# Serine O-acetyltransferase and a nanobody: changes at the interface

The target is serine O-acetyltransferase from Alteripontixanthobacter maritimus, and the binder is a nanobody; residues are numbered sequentially along each chain.

Target sequence: MRLRSQLKSFDRIVWNWRDAAMRPRASNILSRAKRIIARRTWRHVQSFKGVFIPLSVQIETVPVFPHGLDGIFISGDAQIGKDCVIFHQVTIGKNTLPDSPTFGSPILGDSVYIGAGAKIIGRITIGNNVRIGANAVVTIDVPDNTTVVGLNEIKPQNRARDNRFVARGEDGWYAFDSSGKTRLPEVRQEMLDQASRR

Starting nanobody, the first parent: QVQLQESGGGLVQAGGSLRLSCAVSGIPVRTASMYWYRQAPGKQRELVAIISRDVITVYADSAKGRFTISRDNTKNTVYLQMDNLKPEDTAVYYCNALILRSYYWGQGTQVTVSS

A model of the two together, with the target as the first chain:
């Protein structure tokens, strides 16, 4: 449940405004005014950062944003499942051509890992535990437990993969999701330590 | 209500061909993304071919150039034409439909390729 080791970023402060804007309507006028102010602040901050994540997006758990919100565009009708990882400059966009078989906005499952600059467009389903490569263009339904690269190049996976974001903490490497952080096994610690010294 | 029934499997010699069929009932086949999977003995189920709602086809590396997925909307059926079959293609082949977030599976058809 915790991203606190990364929590001094401006983007967490920005996301707190979204949380305030999404709170259920309270019983008194002062609380209603605070909610309206939060909604306006959320909208204005997005304009300055080149971000578009409307309040109407259905998000089951807050995604991990490894490089913040910069350049992220999400259609208001999109749906995002649990424990997704979304890198910068990702578009989850609506197909607005009514005669298209994929008219509408994407539906993402759980544990989807989305590389920087990927474009996921149209009323398509992205299955659970899918990995989308950097700058991939996805316009068709993607089945569970696959990887997509390039233009709709879907590659099967023979075994489950760990799509959690990994980052170094005080005493080693950790994976992050909505339930918090989990220290990685020692064999992975040594491999990641070696790779990170380069 | 959505039901998938595979047919067309059997025993074939290496280098031969088979055509698998997946009859779809309960929905128009054009409204679903359709998939062929296979599962060889002792192995996990693996994706073989995809045909999207707008007829974009995608193939696993092992199937490229030898297998062709197609769809007949009039017969409400999806096909997998398998040419130049190899013993390693021996598996149970499954038809699968994805509609929004729901998966529907057929019972599978056995393909056995003898050397």
């Amino acid at each position: 449940m915790r991203l606190r080791s990364q929590l001094k970023s401006f983007d967490r402060i920005v996301w707190n405004w979204r949380d305030a804007a999404m709170r259920p309507r309270a019983s008194n006028i002062l609380s209603r005014a605070k909610r309206i102010i939060a909604r306006r602040t959320w909208r204005h901050v997005q304009s300055f950062k080149g971000v578009f994540i409307p309040l109407s997006v259905q998000i089951e758990t807050v995604p991990v944003f490894p490089h913040g919100l910069d350049g992220i565009f999400i259609s208001g009708d999109a749906q995002i499942g649990k424990d997704c990882v979304i890198f910068h400059q990702v578009t989850i966009g609506k197909n607005t051509l009514p005669d298209s078989p994929t008219f509408g906005s994407p539906i993402l499952g759980d544990s989807v890992y989305i590389g920087a600059g990927a474009k996921i467009i149209g009323r398509i389903t992205i299955g659970n535990n899918v990995r989308i490569g950097a700058n991939a263009v996805v316009t068709i339904d993607v089945p569970d437990n696959t990887t997509v690269v390039g233009l709709n190049e879907i590659k099967p996976q023979n075994r489950a993969r760990d799509n959690r974001f990994v980052a170094r903490g005080e005493d080693g490497w950790y994976a992050f999701d909505s339930s918090g952080k989990t220290r990685l096994p020692e064999v992975r610690q040594e491999m990641l330590d070696q790779a990170s010294r380069r | 209500q959505v039901q998938l029934q595979e047919s067309g499997g059997g025993l074939v010699q290496a280098g031969g061909s088979l055509r698998l069929s997946c009859a779809v009932s309960g929905i128009p086949v054009r409204t679903a993304s359709m998939y062929w999977y296979r599962q060889a003995p002792g192995k996990q189920r693996e994706l073989v071919a995809i045909i999207s709602r707008d007829v974009i086809t995608v193939y696993a590396d092992s199937a490229k150039g030898r297998f062709t997925i197609s769809r007949d909307n009039t017969k409400n059926t999806v096909y997998l034409q398998m040419d130049n079959l190899k013993p390693e293609d021996t598996a149970v082949y499954y038809c699968n439909a994805l509609i929004l977030r729901s998966y529907y599976w057929g019972q599978g058809t056995q393909v056995t390729v003898s050397s």

The structures and binding effects described here are all computed, not measured; plausible as they may be, they remain predictions.

## Y35M with D54F

Q: The first mutant carries two changes in the nanobody: Y35M in CDR1 and D54F in CDR2. One swaps an aromatic side chain for a flexible apolar one; the other swaps a negative charge for an aromatic ring. How does the mutant compare with the parent?

A: Predicted affinity stays about level, so the parent is kept. Binder M35 still packs against target P143, as Y35 does. Binder D54 rests on target P101, while F54 spreads over target P101, T102 and I140. The wider apolar contact at 54 may be offset by costs that the contacts do not show.

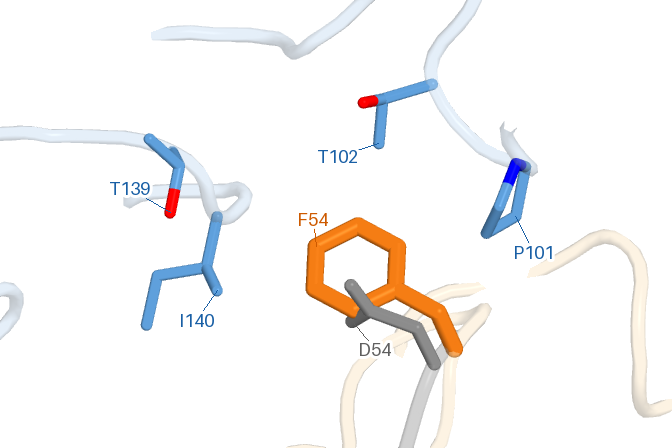
Close-up of the binder change D54F near target P101, T102 and I140, with the old side chain gray, the new one orange and the target's residues blue. Here and below, any dashes link polar atoms that lie close in one sampled model; the text counts only contacts that most of the models share.

## Y35N with R101K

Q: Now CDR1 receives Y35N, a small polar side chain in place of an aromatic one, and CDR3 receives R101K, which keeps the positive charge. What does this pair do?

A: The mutant is predicted to improve binding, and it becomes the new parent. Yet binder N35 has no steady contact where Y35 packs against target P143, and K101 stays against target I107, just as R101 does. Binder S33 also loses its hydrogen bond to target D141. One possible help is that binder R53 no longer sits close to the like charge of target R123. Otherwise the contacts leave the gain unexplained, and the two changes are not separated.

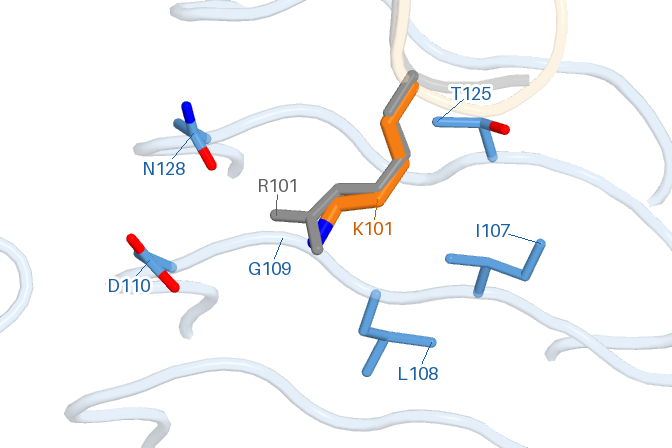
Close-up of the binder change R101K, with target residues including I107 and T125.

## V58Q with S102D

Q: V58Q puts a longer, polar side chain in CDR2, and S102D adds a negative charge in CDR3. Does the parent change?

A: No: the calculation ranks the mutant about equal to the parent. Binder V58 packs on target I154. Q58 instead hydrogen-bonds to the backbone of target N152 and I154 and packs on N152. The new polar contacts may simply pay for the lost apolar one. At 102, neither S nor D has a steady contact with the target.

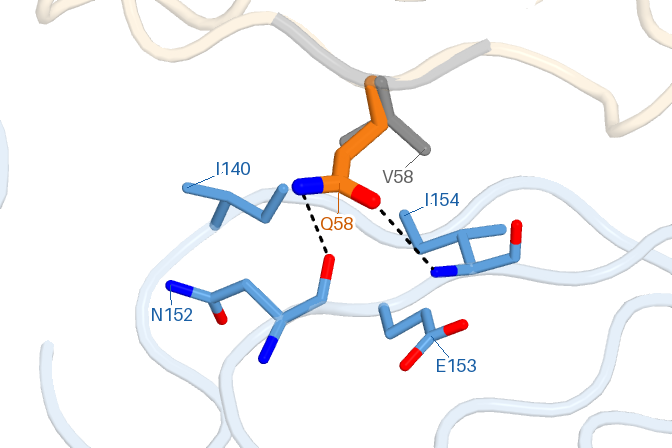
Close-up of the binder change V58Q beside target N152, E153 and I154.

## V58W with L100N

Q: Position 58 in CDR2 is changed again, this time to a large aromatic in V58W, alongside L100N in CDR3, where a polar side chain replaces an apolar one. What happens to predicted affinity?

A: It falls by a large margin, and the parent stays. In the parent, binder V58 packs on target I154, and the backbone of L100 hydrogen-bonds to target T125. The mutant's modelled placement is too uncertain to say what replaces these contacts. The bulk of W is one plausible problem, but the pair does not show which change does the harm.

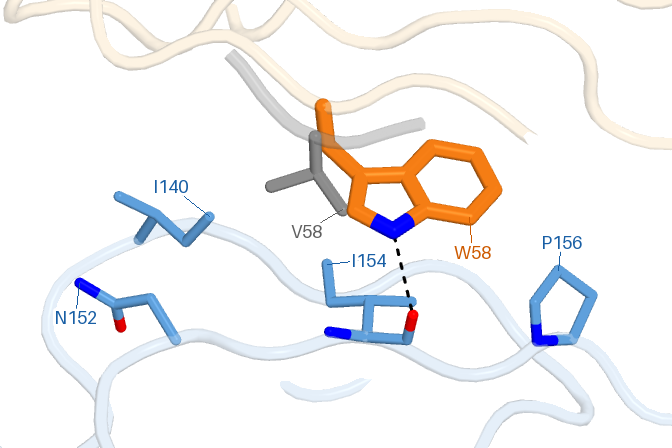
Close-up of the binder change V58W near target I140, N152, I154 and P156.

## I50V

Q: I50V is a single change in CDR2, from one branched apolar side chain to a slightly smaller one. How much does that matter?

A: The mutant is disfavored by the calculation, and the parent is retained. Binder I50 packs on target P143 and I154; V50 makes only slight contact with P143 and none listed with I154. Framework residue L47 of the binder picks up packing on P143, but this does not make up the difference. The likely reason is V's smaller apolar surface.

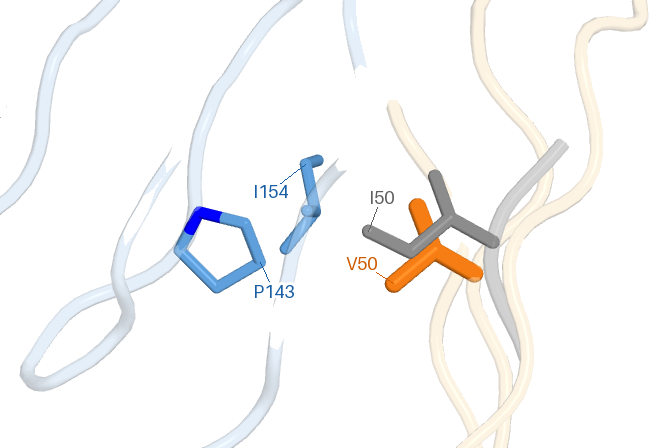
Close-up of the binder change I50V beside target P143 and I154.

## R53N with Y103K

Q: This mutant replaces a positive side chain with a neutral one in CDR2, R53N, and an aromatic with a positive one in CDR3, Y103K. Where does it rank?

A: Far below the parent, which therefore stands, in predicted affinity. In the parent, binder R53 forms a salt bridge with target D141 and hydrogen-bonds to the backbone of target P101 and R123. Binder Y103 packs on target D144 and hydrogen-bonds to it, including its backbone. No dependable pose shows what N53 and K103 do. Being neutral, N53 cannot keep the salt bridge, which may contribute, though the two changes remain untangled.

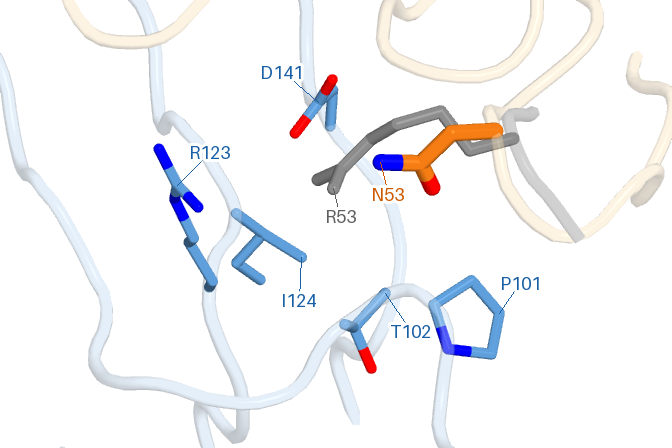
Close-up of the binder change R53N near target P101, R123 and D141.

## Y103N

Q: Position 103 in CDR3 is now changed alone, from a large aromatic to a small polar side chain. Is Y103N tolerated?

A: The change is predicted to impair binding, so the parent remains. Binder Y103 packs on target D144 and hydrogen-bonds both to its side chain and to its backbone, whereas N103 only grazes that residue. The shorter N probably cannot replace the reach and surface of Y.

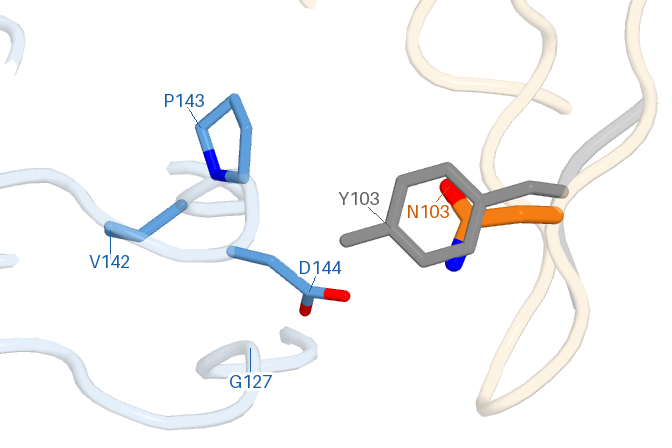
Close-up of the binder change Y103N beside target V142, P143 and D144.

## R53K with K101Y

Q: R53K in CDR2 preserves a positive charge, while K101Y in CDR3 gives one up for an aromatic ring. What is the combined effect?

A: Predicted affinity decreases greatly, and the parent is unchanged. Binder R53 holds target D141 through a salt bridge and the backbone of target P101 and R123 through hydrogen bonds; binder K101 packs on target I107. The model does not place the mutant reliably, so its new contacts cannot be read. K has fewer hydrogen-bonding groups than R and may not replace all that R53 does, but K101Y could equally be at fault.

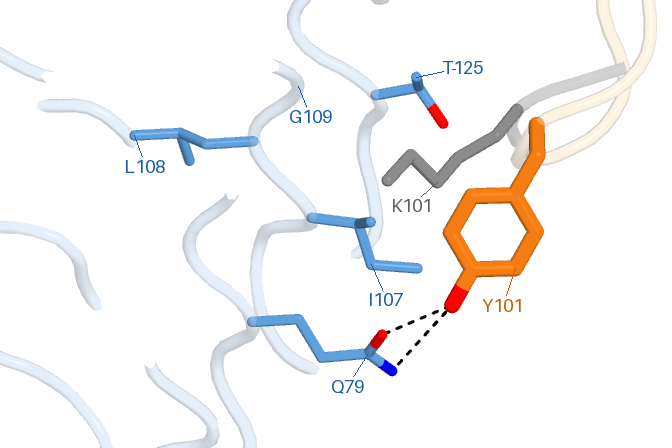
Close-up of the binder change K101Y, with target residues including Q79, I107 and T125.

## N35V with L100E

Q: N35V makes position 35 in CDR1 apolar, and L100E brings a negative charge into CDR3. How does this mutant fare?

A: It is favored by the calculation and becomes the parent. Binder V35, like N35, has no steady target contact. Binder E100 keeps the backbone hydrogen bond to target T125 and adds a salt bridge with target R123. Elsewhere, binder S33 regains its hydrogen bond to target D141, and L98 packs on the same residue. The opposite charges at E100 and R123 offer the clearest explanation, although N35V is not ruled out as a contributor.

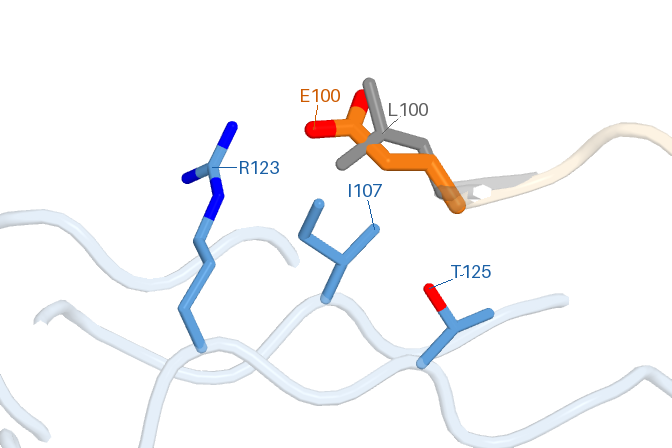
Close-up of the binder change L100E near target I107, R123 and T125.

## V58N

Q: Back in CDR2, V58N is made alone, replacing an apolar side chain with a compact polar one. What is the result?

A: Predicted affinity rises, and the mutant is the new parent. Where binder V58 only packs on target I154, N58 hydrogen-bonds to the backbone of target N152 and I154 while packing on E153 and I154. It thus appears to add polar contacts without giving up the packing.

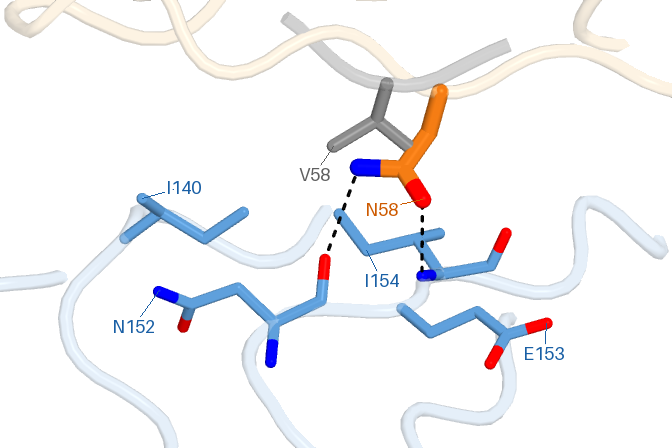
Close-up of the binder change V58N beside target N152, E153 and I154.

## N58D

Q: N58D keeps nearly the same size and shape in CDR2 but adds a negative charge. Does the similarity carry it through?

A: It does not: the change is predicted to impair binding severely, and the parent holds. Binder N58 hydrogen-bonds to the backbone of target N152 and I154 and packs on E153 and I154; D58 keeps only the hydrogen bond to the backbone of I154. Repulsion between D58 and the negative charge of target E153 is a likely cause.

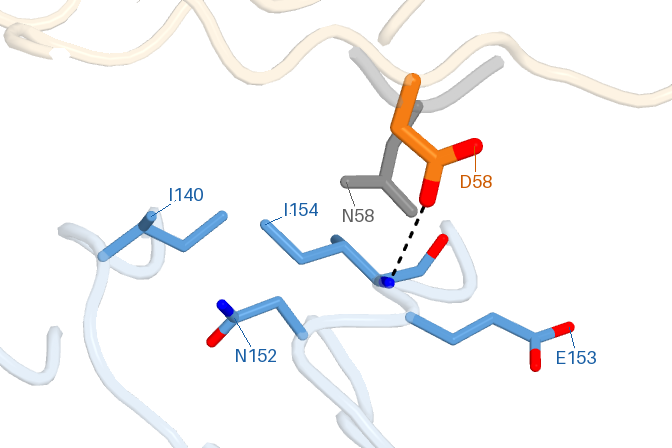
Close-up of the binder change N58D near target N152, E153 and I154.

## N58K with L98G

Q: Here position 58 in CDR2 takes a long positive side chain, N58K, while L98G strips the side chain from a CDR3 position. What does the prediction say?

A: The mutant is strongly disfavored by the calculation, leaving the parent in place. Binder N58 has its backbone hydrogen bonds at target N152 and I154 and its packing on E153 and I154, while L98 lightly touches target D141, V142 and P143. With no trustworthy pose for the mutant, the new contacts are unknown. G98 has no side chain to offer, but the loss cannot be assigned to either change.

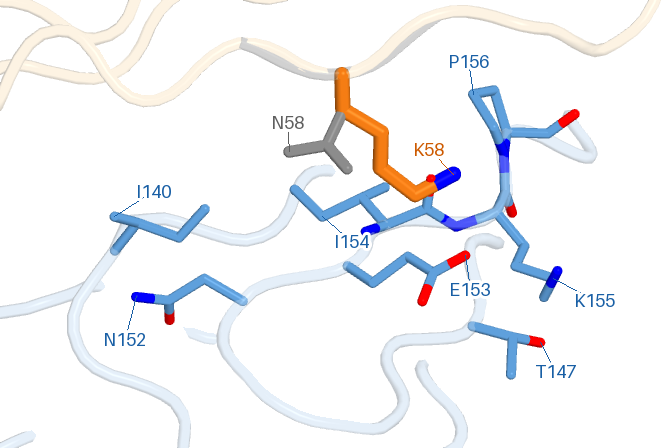
The binder change N58K, laid onto the earlier design's pose, with target residues including N152, E153 and I154.

## S102D

Q: S102D, now alone, places a negative charge in CDR3. Does it shift the ranking?

A: Hardly at all: predicted affinity is about the same, and the parent stays. Neither binder S102 nor D102 makes a steady contact with the target, which fits the flat result.

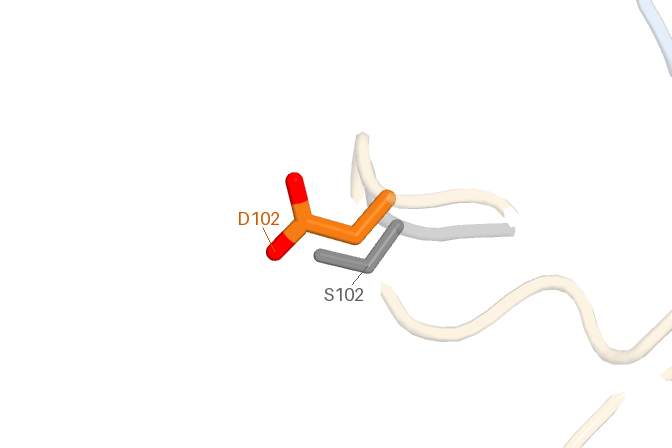
Close-up of the binder change S102D; no target residue is close enough to be drawn.

## Y103R

Q: In CDR3, Y103R trades an aromatic ring for a long positive side chain. Can it stand in for Y?

A: Roughly, yes; the calculation finds little difference, and the parent is kept. Binder Y103 packs on and hydrogen-bonds to target D144, whereas R103 forms a salt bridge with it. Binder K101 also gains a hydrogen bond to target Q79. Charge pairing appears to compensate for the lost aromatic contact, without surpassing it.

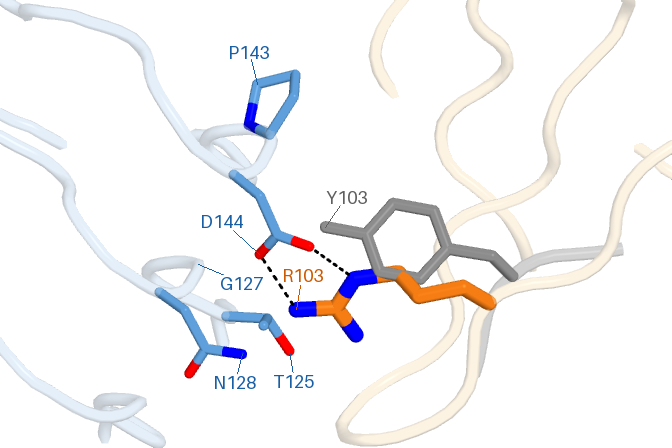
Close-up of the binder change Y103R near target P143 and D144.

## V55L with Y103R

Q: The same Y103R is joined by V55L, a slightly larger apolar side chain in CDR2. Does the pair move predicted affinity?

A: Again there is no clear movement, and the parent continues. Neither binder V55 nor L55 steadily contacts the target. R103 has its salt bridge with target D144 in place of Y103's packing and hydrogen bonds, and K101 again reaches target Q79. The extra bulk at 55 seems to have nothing on the target to act on.

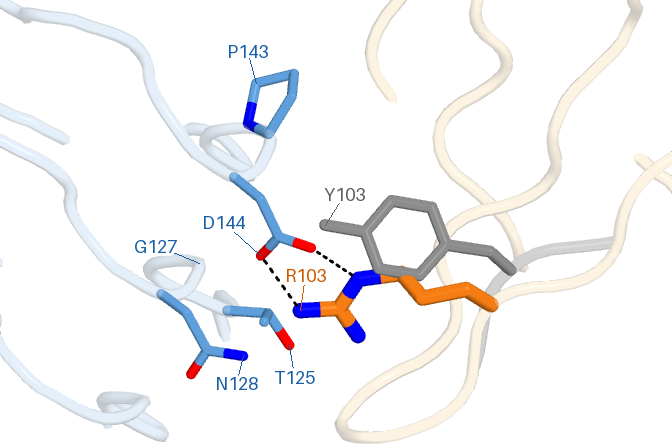
Close-up of the binder change Y103R, made together with V55L, near target P143 and D144.

## R30H

Q: R30H replaces a long positive side chain in CDR1 with a smaller aromatic one. What follows?

A: Predicted affinity is essentially unchanged, so the parent remains. Neither binder R30 nor H30 has a steady contact with the target, consistent with a position that has little direct role.

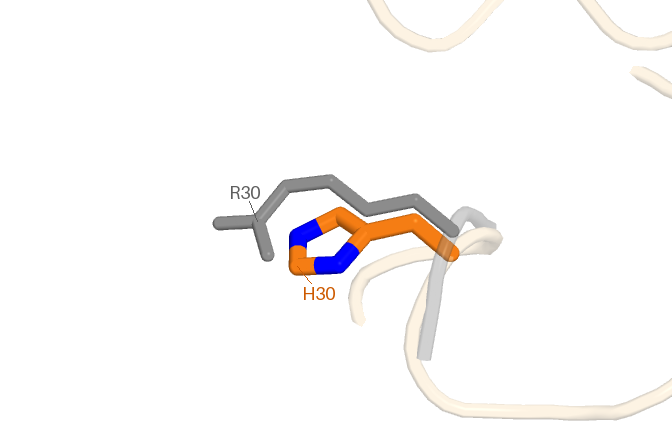
Close-up of the binder change R30H; no target residue is close enough to be drawn.

## I56Y

Q: I56Y exchanges an apolar side chain in CDR2 for a larger aromatic one. Is the added size useful?

A: Not measurably in the calculation, which puts mutant and parent about level; the parent stays. Binder I56 packs on target I140, and Y56 does so too while also reaching target N152. The added contact may be too weak, or too costly, to count.

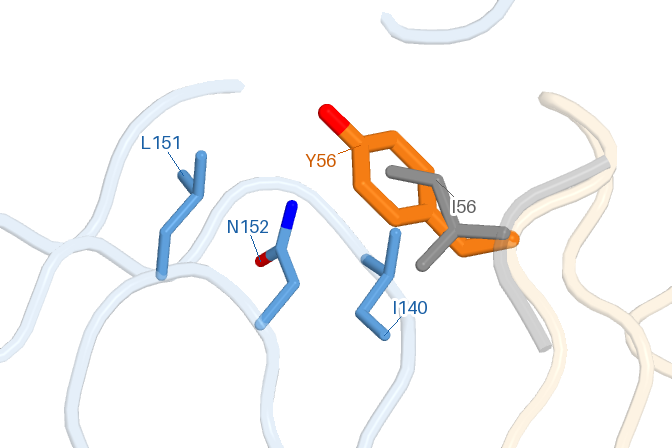
Close-up of the binder change I56Y beside target I140 and N152.

## The final design

The best design is the V58N mutant. It differs from the start by Y35V, V58N, L100E and R101K, and its predicted affinity is far higher, with moderate confidence in the modelled interface.

Final nanobody: QVQLQESGGGLVQAGGSLRLSCAVSGIPVRTASMVWYRQAPGKQRELVAIISRDVITNYADSAKGRFTISRDNTKNTVYLQMDNLKPEDTAVYYCNALIEKSYYWGQGTQVTVSS

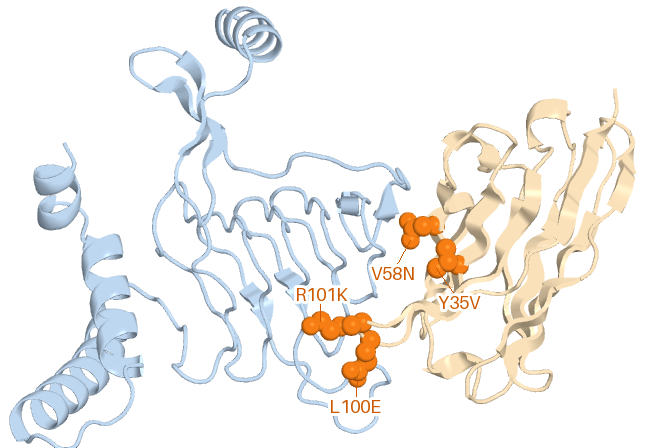
The whole final complex, with the target pale blue, the binder pale orange and the side chains that differ from the start shown as orange spheres.

## What this target wants from a binder

The predictions favor a binder that matches the target's charges and fits closely around I154. At position 58, a compact, neutral, polar N is best: it reaches the backbone of target N152 and I154 and still packs. Q brings no clear gain when paired with S102D, and D is strongly disfavored beside target E153. W and K also fare badly, though only in pairs.

Position 50 favors I over the smaller V, for packing on target P143 and I154. Position 53 is best left as R, facing target D141; N and K both accompany large losses, but never alone. At 100, E suits target R123, with the caveat that it arrives with N35V. At 103, Y or R can serve target D144, while N is too small.

Binder S33 adds a hydrogen bond to target D141, and S52 and I56 pack on target I140. K101 packs on target I107, but its own share of the gain is unproven. Position 35 needs no target contact in the final design. Changes at 30, 55 and 102 offer little, since those side chains make no steady contact. Above all, the predictions advise against a negative charge near target E153 and against shrinking side chains that already pack well.